The target was a DUF488 family protein from a Verrucomicrobiaceae bacterium.

Target sequence: MPVHLYRYGTPRQLGEGVRIGVARHAPVGVRREDRARQGWFDSWLPLLAPPDALAADYAERRISAAVFRRGYRAAMEHSAPCRQVIRLLAAFSRTAPVSLGCFCRDEESCHRSILRELVLKNLPPGPHPPEPDAGTVERYASPVCLSAWFENGLL

Starting binder sequence: MSAEDLYYLLKAYLKHAEGWGKDSVKADIKEFFNFFDYFKDDDGYEFKEYEKKIKELVEEFLKSR

Predicted starting complex, target first:
Amino acid sequence: MPVHLYRYGTPRQLGEGVRIGVARHAPVGVRREDRARQGWFDSWLPLLAPPDALAADYAERRISAAVFRRGYRAAMEHSAPCRQVIRLLAAFSRTAPVSLGCFCRDEESCHRSILRELVLKNLPPGPHPPEPDAGTVERYASPVCLSAWFENGLL
Amino acid sequence: MSAEDLYYLLKAYLKHAEGWGKDSVKADIKEFFNFFDYFKDDDGYEFKEYEKKIKELVEEFLKSR
């Protein structure tokens, strides 16, 4: 499974990969260097939190869970930075699993479940290409290509 | 979102990407650089500092085999 859900502060499970915090606020009173060790997250991406107005409407019961879920999906899909981050997480998840975390206890009432759907929707099509074997060494990318720059930039 | 947050995202990813195929990891690094560049123009504060740190992470990772 490339994309998991977790709750902030819970013990790590095998296969979680990278813990990504997607709540608006960092845990209060926790030093940056302690966040990963204490189970909060390895990285914090607050732009993926629900917009403030949407979260407030839901917390104050002005909208239903169904309306909240649709509003969150629309907010993510209509934001270029959010789409870009979701694509990045989808790409990473094919190599290293990602786990999406928040304070919320209930996954179905939390934006994490929708965000997981969006990341999975953006997985690159099909399985990874077949691995090149050692016998195809003569097919190196050209050094002048930007992609090949990283391959040839080993010091 | 800060350059520091992006630095720790890449650092955590690379820690979990050890032992994976070189071409697959390089493709993900390229996607990360495209994402980092997207934010670089919005705020120039720490991005120049973290750009150097991010390159060091990538260079160290690619040297380890």
């Amino acid at each position: 499974m490339p994309v998991h859900l977790y709750r902030y502060g819970t013990p790590r499970q095998l296969g979680e990969g990278v813990r990504i915090g997607v709540a608006r606020h960092a845990p209060v009173g926790v030093r940056r260097e302690d966040r990963a060790r204490q189970g909060w997250f390895d990285s914090w991406l607050p732009l993926l939190a629900p917009p403030d107005a949407l979260a407030a409407d839901y917390a104050e019961r002005r909208i239903s869970a169904a309306v909240f879920r649709r509003g969150y999906r629309a907010a993510m899909e209509h934001s270029a930075p959010c789409r870009q981050v979701i694509r990045l997480l989808a790409a990473f998840s094919r190599t290293a699993p990602v786990s999406l975390g928040c304070f919320c206890r209930d996954e179905e009432s939390c934006h994490r479940s929708i965000l997981r759907e969006l990341v999975l929707k953006n997985l690159p099509p099909g399985p990874h290409p077949p691995e090149p074997d050692a016998g195809t060494v003569e097919r190196y990318a050209s050094p002048v290509c930007l992609s090949a720059w990283f391959e040839n930039g080993l010091l | 979102m800060s350059a520091e947050d992006l630095y720790y995202l890449l650092k955590a990813y690379l820690k979990h990407a050890e032992g994976w195929g070189k071409d697959s990891v390089k493709a993900d690094i390229k996607e990360f650089f495209n994402f980092f560049d997207y934010f670089k123009d919005d705020d120039g504060y720490e991005f120049k500092e973290y750009e150097k740190k991010i390159k060091e992470l990538v260079e160290e990772f690619l040297k380890s085999r």

Every structure and every effect on binding described here came from computation, not from experiment.

The first round made the substitution F32→M in the binder's second helix. Against the target, the variant was predicted to perform far worse than the running best, which was the starting design. F32 had rested against the target's L88 and F92, whereas the methionine variant could not be placed with confidence. A flexible chain probably made a poor substitute for a broad, rigid ring on this hydrophobic patch.

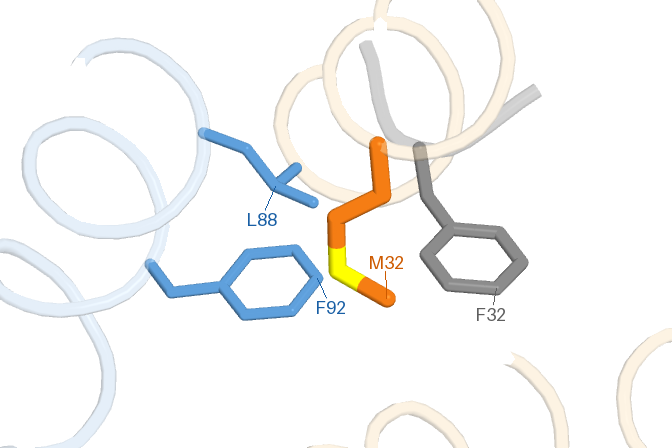
F32→M laid onto the earlier design's pose beside the target's L88 and F92, with the old side chain in gray, the new one in orange and target residues in blue. Here and below, any dashes link polar atoms that lie close in one sampled model; the description keeps to bonds found in a majority of the models.

Round two placed L9→I in the binder's first helix, giving what was likely a far poorer binder than the running best. L9 had touched the target's S43 and F92, and with isoleucine no reliable binding arrangement emerged. The two side chains are the same size, so the cause may have been shape: isoleucine branches next to the backbone and fits a helix less comfortably.

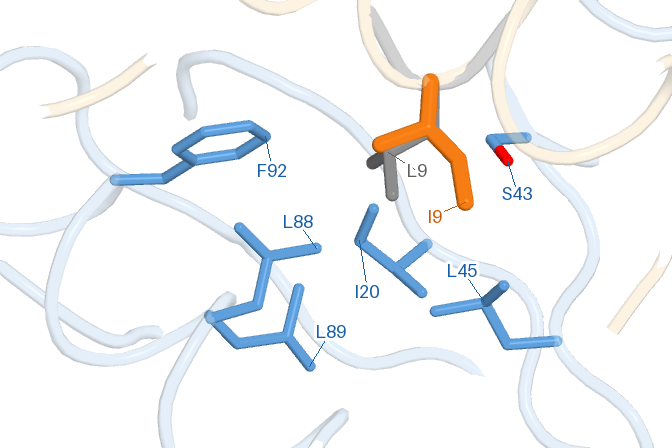
L9→I laid onto the earlier design's pose, with the target's I20, S43, L45, L88, L89 and F92.

Given W20→K in the loop after the binder's first helix, the round-three variant was expected to far surpass the running best in binding the target. The tryptophan had lain against the target's T95 and hydrogen-bonded to its backbone. Lysine kept the contact without the bond, and the binder's L9 now reached the target's I20. Shedding a bulky ring may have let the first helix settle better, though the contacts hardly explained so large a gain. W20→K was carried forward.

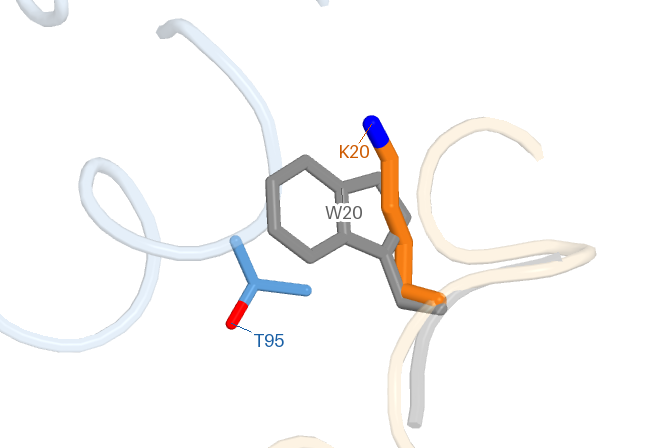
W20→K beside the target's T95, with the old binder laid onto the new pose.

Round four returned to L9→I, which yielded a binder predicted to grip the target less firmly than the new running best. Isoleucine still met the target's S43 and F92, but traded I20 for L45, and the binder's K26 lost touch with the target's F150. Having lost on both backgrounds, isoleucine appeared to lack the reach or shape that suited leucine to this spot.

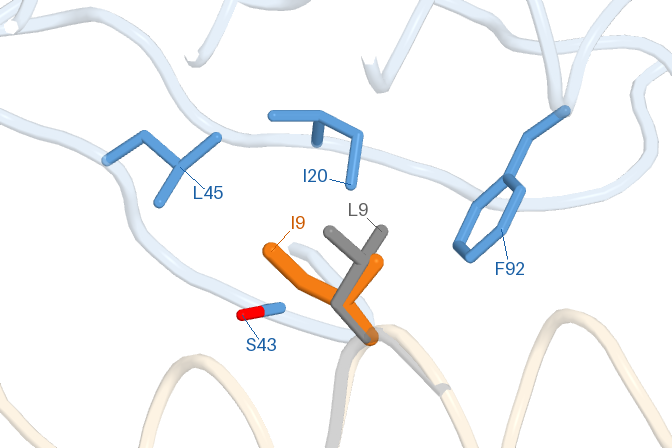
L9→I among the target's I20, S43, L45 and F92, with the old binder laid onto the new pose.

In round five, the A12→N/Y13→V variant, altered twice in the first helix, was predicted to perform far worse against the target than the running best. N12 kept alanine's contacts with the target's V18 and D42 and added a hydrogen bond to the D42 backbone. V13 still touched the target's F92 and T95 but no longer reached A96. Either a crowded polar group at position 12 or the missing ring at 13 could have been responsible.

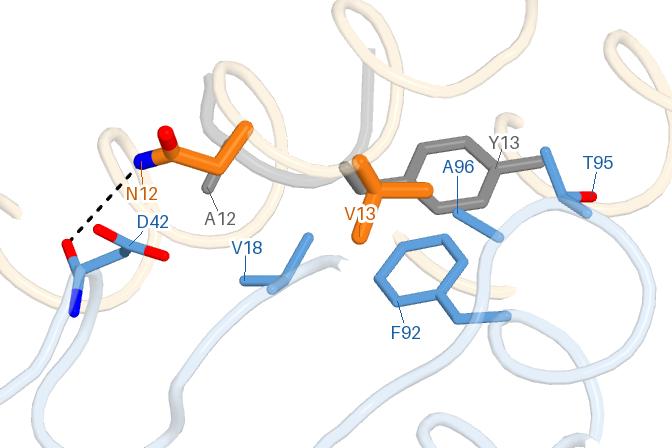
A12→N/Y13→V with the target's V18, D42, F92, T95 and A96.

Round six put Y38→P in the binder's second helix, and predicted binding was on par with the running best. The tyrosine had leaned on the target's P81 and Q84. Proline made no lasting contact, and the binder's L9 also slipped away from the target's I20. Since even a residue that disrupts helices was tolerated, this tyrosine probably contributed little. The substitution was not kept.

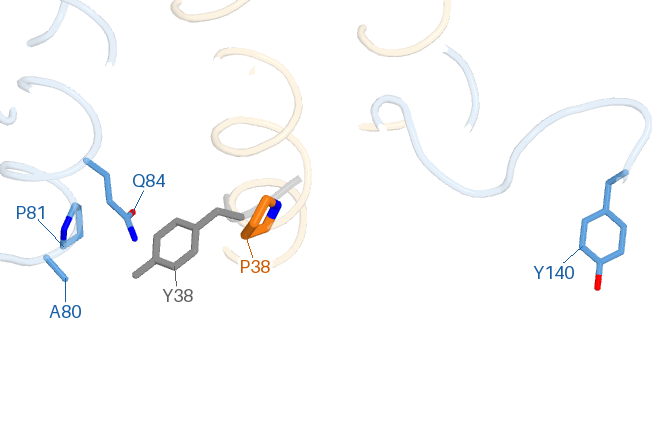
Y38→P with the target's A80, P81, Q84 and Y140.

Given A17→L in the first helix, the round-seven variant was expected to fall far short of the running best. Alanine had only grazed the target's T95, and leucine pressed against it. The binder's Y13 gained a hydrogen bond to the target's F92 backbone, but farther along the helix M1 shifted from the target's L45 to V85, and D5 lost its salt bridge to the target's R32 and its backbone hydrogen bond with S43. Extra bulk at one end seemed to have pried the other end loose.

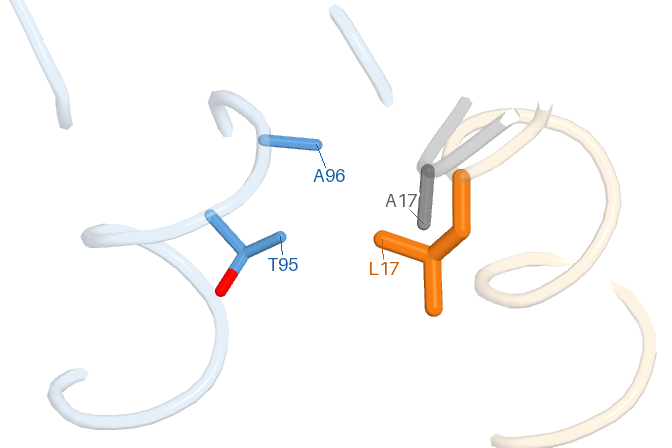
A17→L beside the target's T95 and A96.

In round eight, D5→E near the start of the first helix yielded a binder predicted to grip the target more firmly than the running best. Aspartate had paired with the target's R32, formed a backbone hydrogen bond with S43 and touched W44. Glutamate kept all this and added a salt bridge to R35 and hydrogen bonds to S43 and the W44 backbone. The binder's L9 also gained the target's L89, while M1 let go of L45. The extra methylene apparently brought the negative charge within reach of both arginines, and D5→E joined the running best.

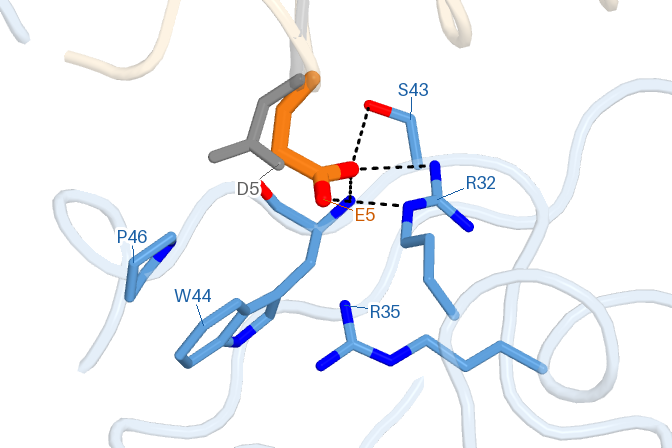
D5→E with the target's R32, R35, S43, W44 and P46.

Round nine's D23→N/F35→H variant, with both substitutions in the second helix, was predicted to perform far worse than the running best. N23 removed a negative charge from near the target's E131, which would ordinarily help, and made no stable contact. F35 had covered the target's Q84, V85 and L88, but histidine retained only L88, while the binder's F39 picked up Q84. A polar ring on a largely hydrophobic surface was the likelier cause, though neither substitution was tested alone.

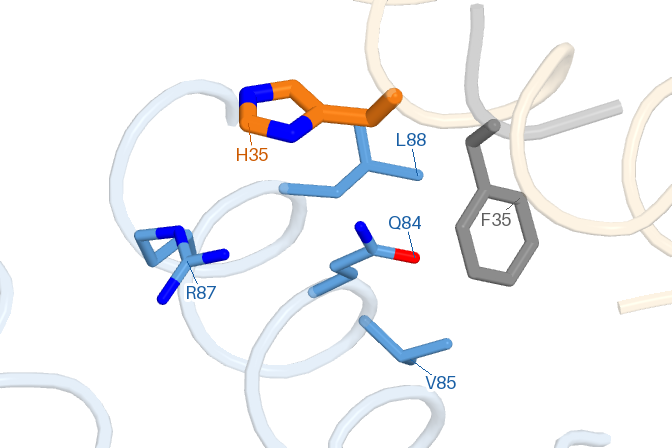
F35→H with the target's Q84, V85, R87 and L88.

With K30→I/F33→V in its second helix, the round-ten binder was likely on par with the running best, and was set aside. I30 stayed against the target's F150 but gave up lysine's contact and salt bridge with E151. V33 held the target's L146 and S147 while losing W149 and F150. These contacts with the target's C-terminal region seemed dispensable, unless the two substitutions offset each other.

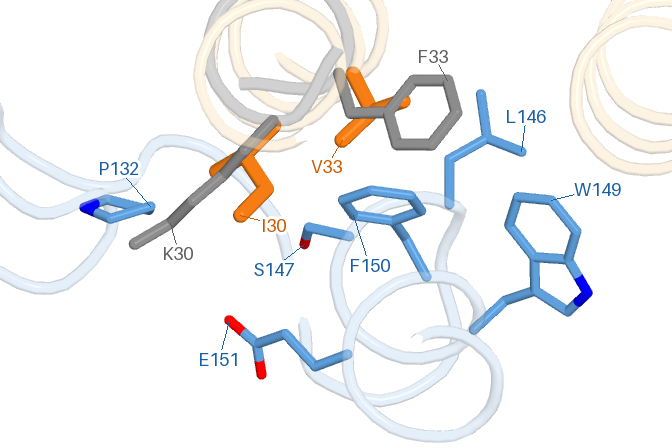
K30→I/F33→V with the target's P132, L146, S147, W149, F150 and E151.

Given A17→D/L62→K, in the first and third helices, the round-eleven variant was expected to fall far short of the running best. D17 only brushed the target's T95. K62 exchanged leucine's contact with the target's L155 for one with L154 and a hydrogen bond to the G153 backbone. The binder shifted on the target, and its E5 lost the salt bridge to R35 and the backbone hydrogen bond with S43. The resemblance to A17→L suggested that position 17 needed to stay small, but L62→K could also have contributed.

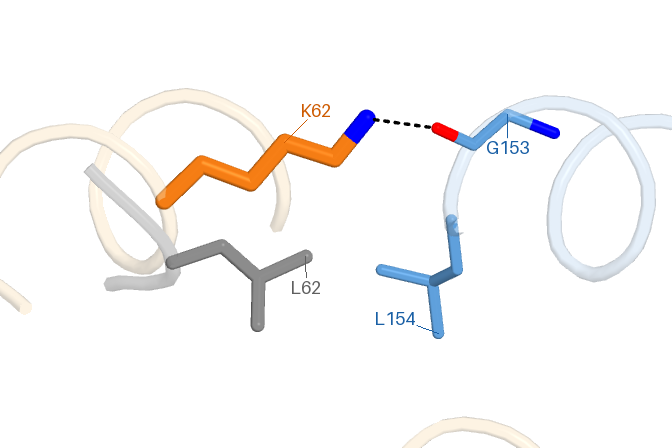
L62→K beside the target's G153 and L154, with the old binder laid onto the new pose.

In round twelve, D28→N in the second helix yielded a binder predicted to grip the target about as firmly as the running best. Asparagine preserved the contact with the target's F92 and the hydrogen bond to T95, dropped the bond to H128, and both touched A91 and bonded to its backbone. An amide can donate hydrogen bonds where a carboxylate only accepts them, so this looked like an even trade. Aspartate stayed.

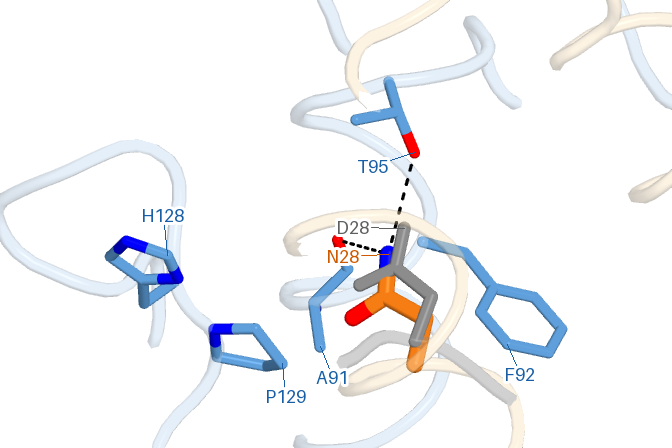
D28→N with the target's A91, F92, T95, H128 and P129.

Round thirteen's S24→I variant, also in the second helix, was predicted to perform on par with the running best. Serine had touched the target's H128, and isoleucine reached T95 as well, while the binder's E5 lost a hydrogen bond to the target's S43. The site evidently had room for a hydrophobic side chain but offered no net reward for one, and serine was retained.

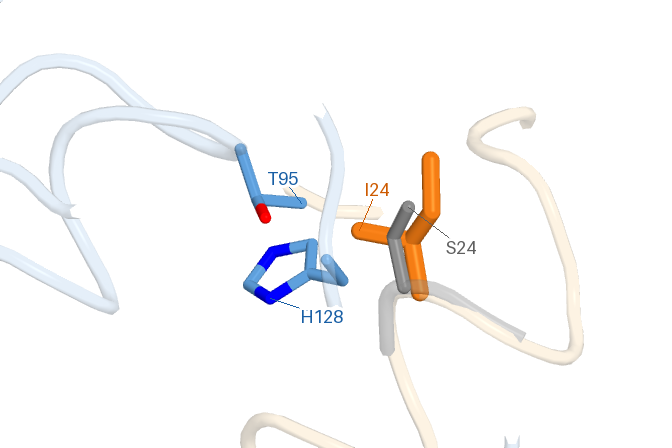
S24→I beside the target's T95 and H128.

Round fourteen made V58→A in the binder's third helix, with predicted binding again level with the running best. Valine had sat against the target's W149 and F150, which alanine was too short to engage consistently. The binder's L62 picked up F150, perhaps compensating in part, while its I54 lost the target's L146. This part of the interface appeared forgiving, and the running best was unchanged.

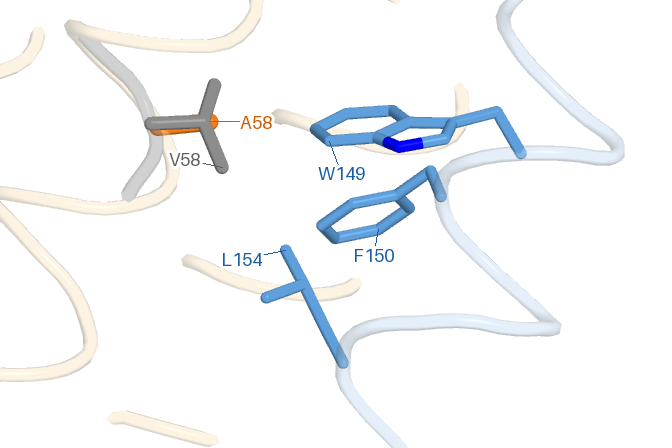
V58→A with the target's W149, F150 and L154.

Given D28→S/K30→Y in the second helix, the round-fifteen variant was expected to roughly equal the running best. S28 kept the target's F92 and bonded to the A91 backbone in place of T95 and H128. Y30 lay across the target's S147, F150 and E151, without lysine's salt bridge. As in rounds ten and twelve, the original charges seemed replaceable, but neither substitution was adopted.

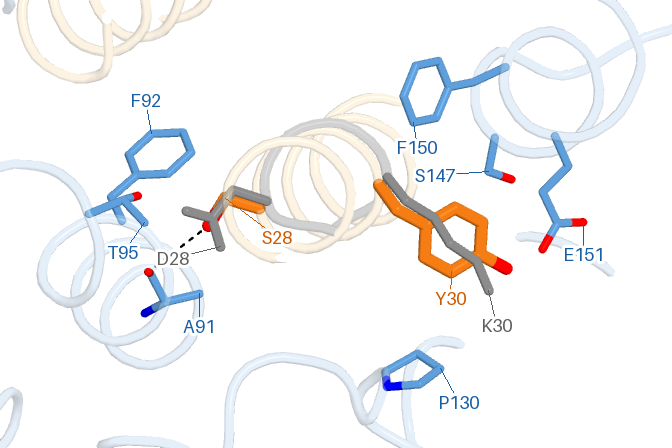
D28→S/K30→Y with the target's A91, F92, T95, P130, S147, F150 and E151.

In round sixteen, H16→E/F35→V, in the first and second helices, yielded a binder predicted to grip the target more firmly than the running best. E16 remained against the target's G17 and V18 but lost histidine's hydrogen bond to the G17 backbone. V35 kept the target's Q84 and L88 and released V85, which the binder's F39 took over as Y38 gained P81. Unlike histidine in round nine, valine kept position 35 nonpolar, and it may have made room for its aromatic neighbors. The gain could not be assigned to either substitution, and both were carried forward.

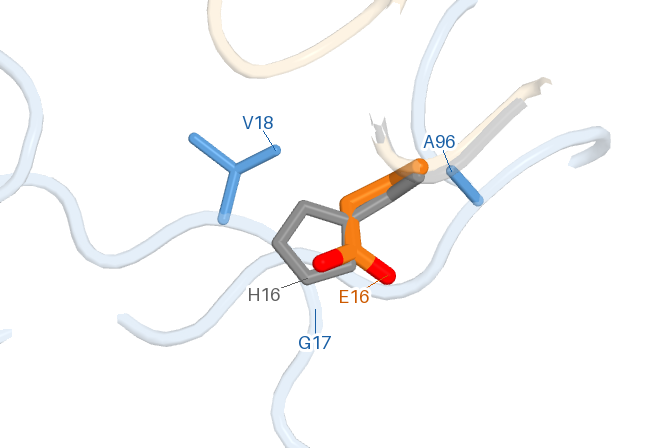
H16→E with the target's G17, V18 and A96.

Round seventeen's A12→V/F32→W variant, again altered in the first and second helices, was predicted to perform worse than the running best. V12 left the target's V18 and D42 for F92, while W32 met the same L88 and F92 as phenylalanine had. The binder's E5 lost its salt bridges to the target's R32 and R35, and its E4 lost contact with R32. Added bulk at either position may have displaced the first helix.

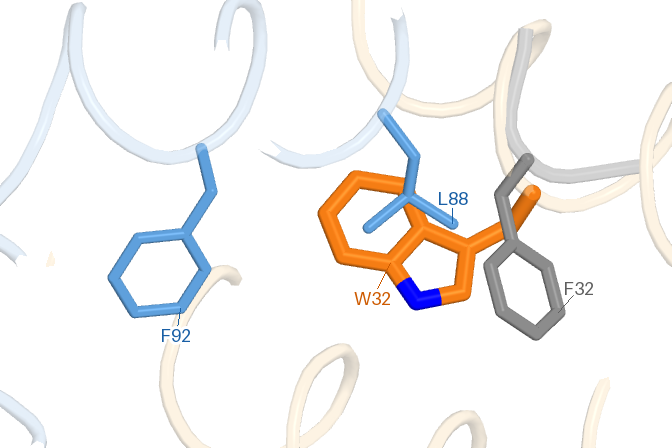
F32→W beside the target's L88 and F92.

Round eighteen retried D28→N on the updated binder, and the result was likely on par with the running best. Here aspartate had formed a salt bridge with the target's R94. Asparagine gave that up, kept F92 and the hydrogen bond to T95, and again engaged A91 and its backbone. The new hydrogen bond plausibly made up for the lost ion pair, and the substitution was not kept.

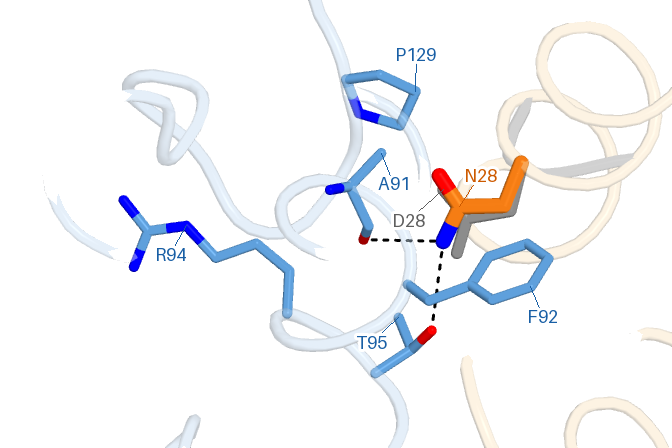
D28→N with the target's A91, F92, R94, T95 and P129.

Given S24→I/D41→E in the second helix, the round-nineteen variant was expected to match the running best, which it did not replace. I24 made fuller contact with the target's T95 than serine had. E41 lost aspartate's salt bridge to the target's R139 and found no consistent partner. Since S24→I alone had been neutral earlier, that salt bridge probably mattered little.

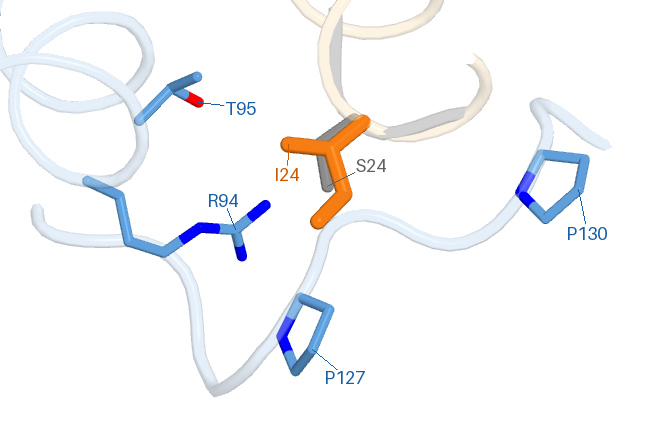
S24→I with the target's R94, T95, P127 and P130.

The best design overall was the one from round sixteen, carrying D5→E/H16→E/W20→K/F35→V. It had a confidently modelled interface and was predicted to bind far better than the starting design.

Final binder sequence: MSAEELYYLLKAYLKEAEGKGKDSVKADIKEFFNVFDYFKDDDGYEFKEYEKKIKELVEEFLKSR

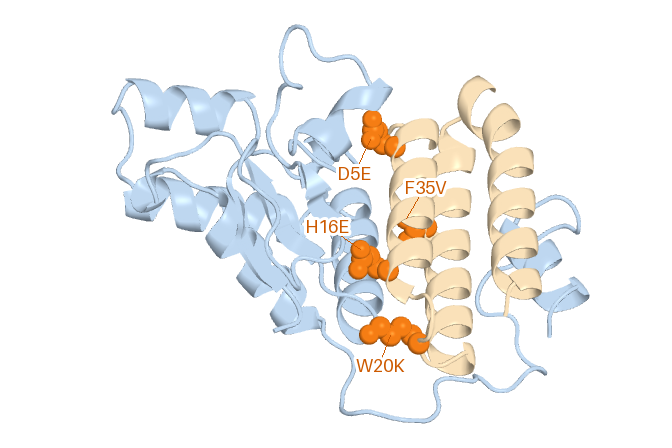
The final complex, with the target in pale blue, the binder in pale orange and the side chains that differ from the start as orange spheres.

The predictions favored a binder that covered the target's hydrophobic patch around L88 and F92, with leucine at binder position 9 and phenylalanine at 32. Even the conservative L9→I and F32→M were costly. They also favored glutamate at binder position 5, long enough to pair with the target's R32 and R35 while hydrogen-bonding to S43 and W44. Several losing variants disturbed this anchor from a distance.

Along the binder's first helix, the predictions favored keeping alanine at 12 and 17 and tyrosine at 13, although only position 17 was tested alone. Lysine was strongly preferred to tryptophan at binder position 20, beside the target's T95. Valine at 35, facing the target's Q84 and L88, was favored in combination with glutamate at 16. Binder positions 24, 28, 30, 33, 38, 41 and 58 accepted the substitutions tried with little predicted effect. The things to avoid were added bulk where the first helix lay close to the target, probably a polar side chain at 35, and any new local contact gained at the expense of the salt bridges from position 5.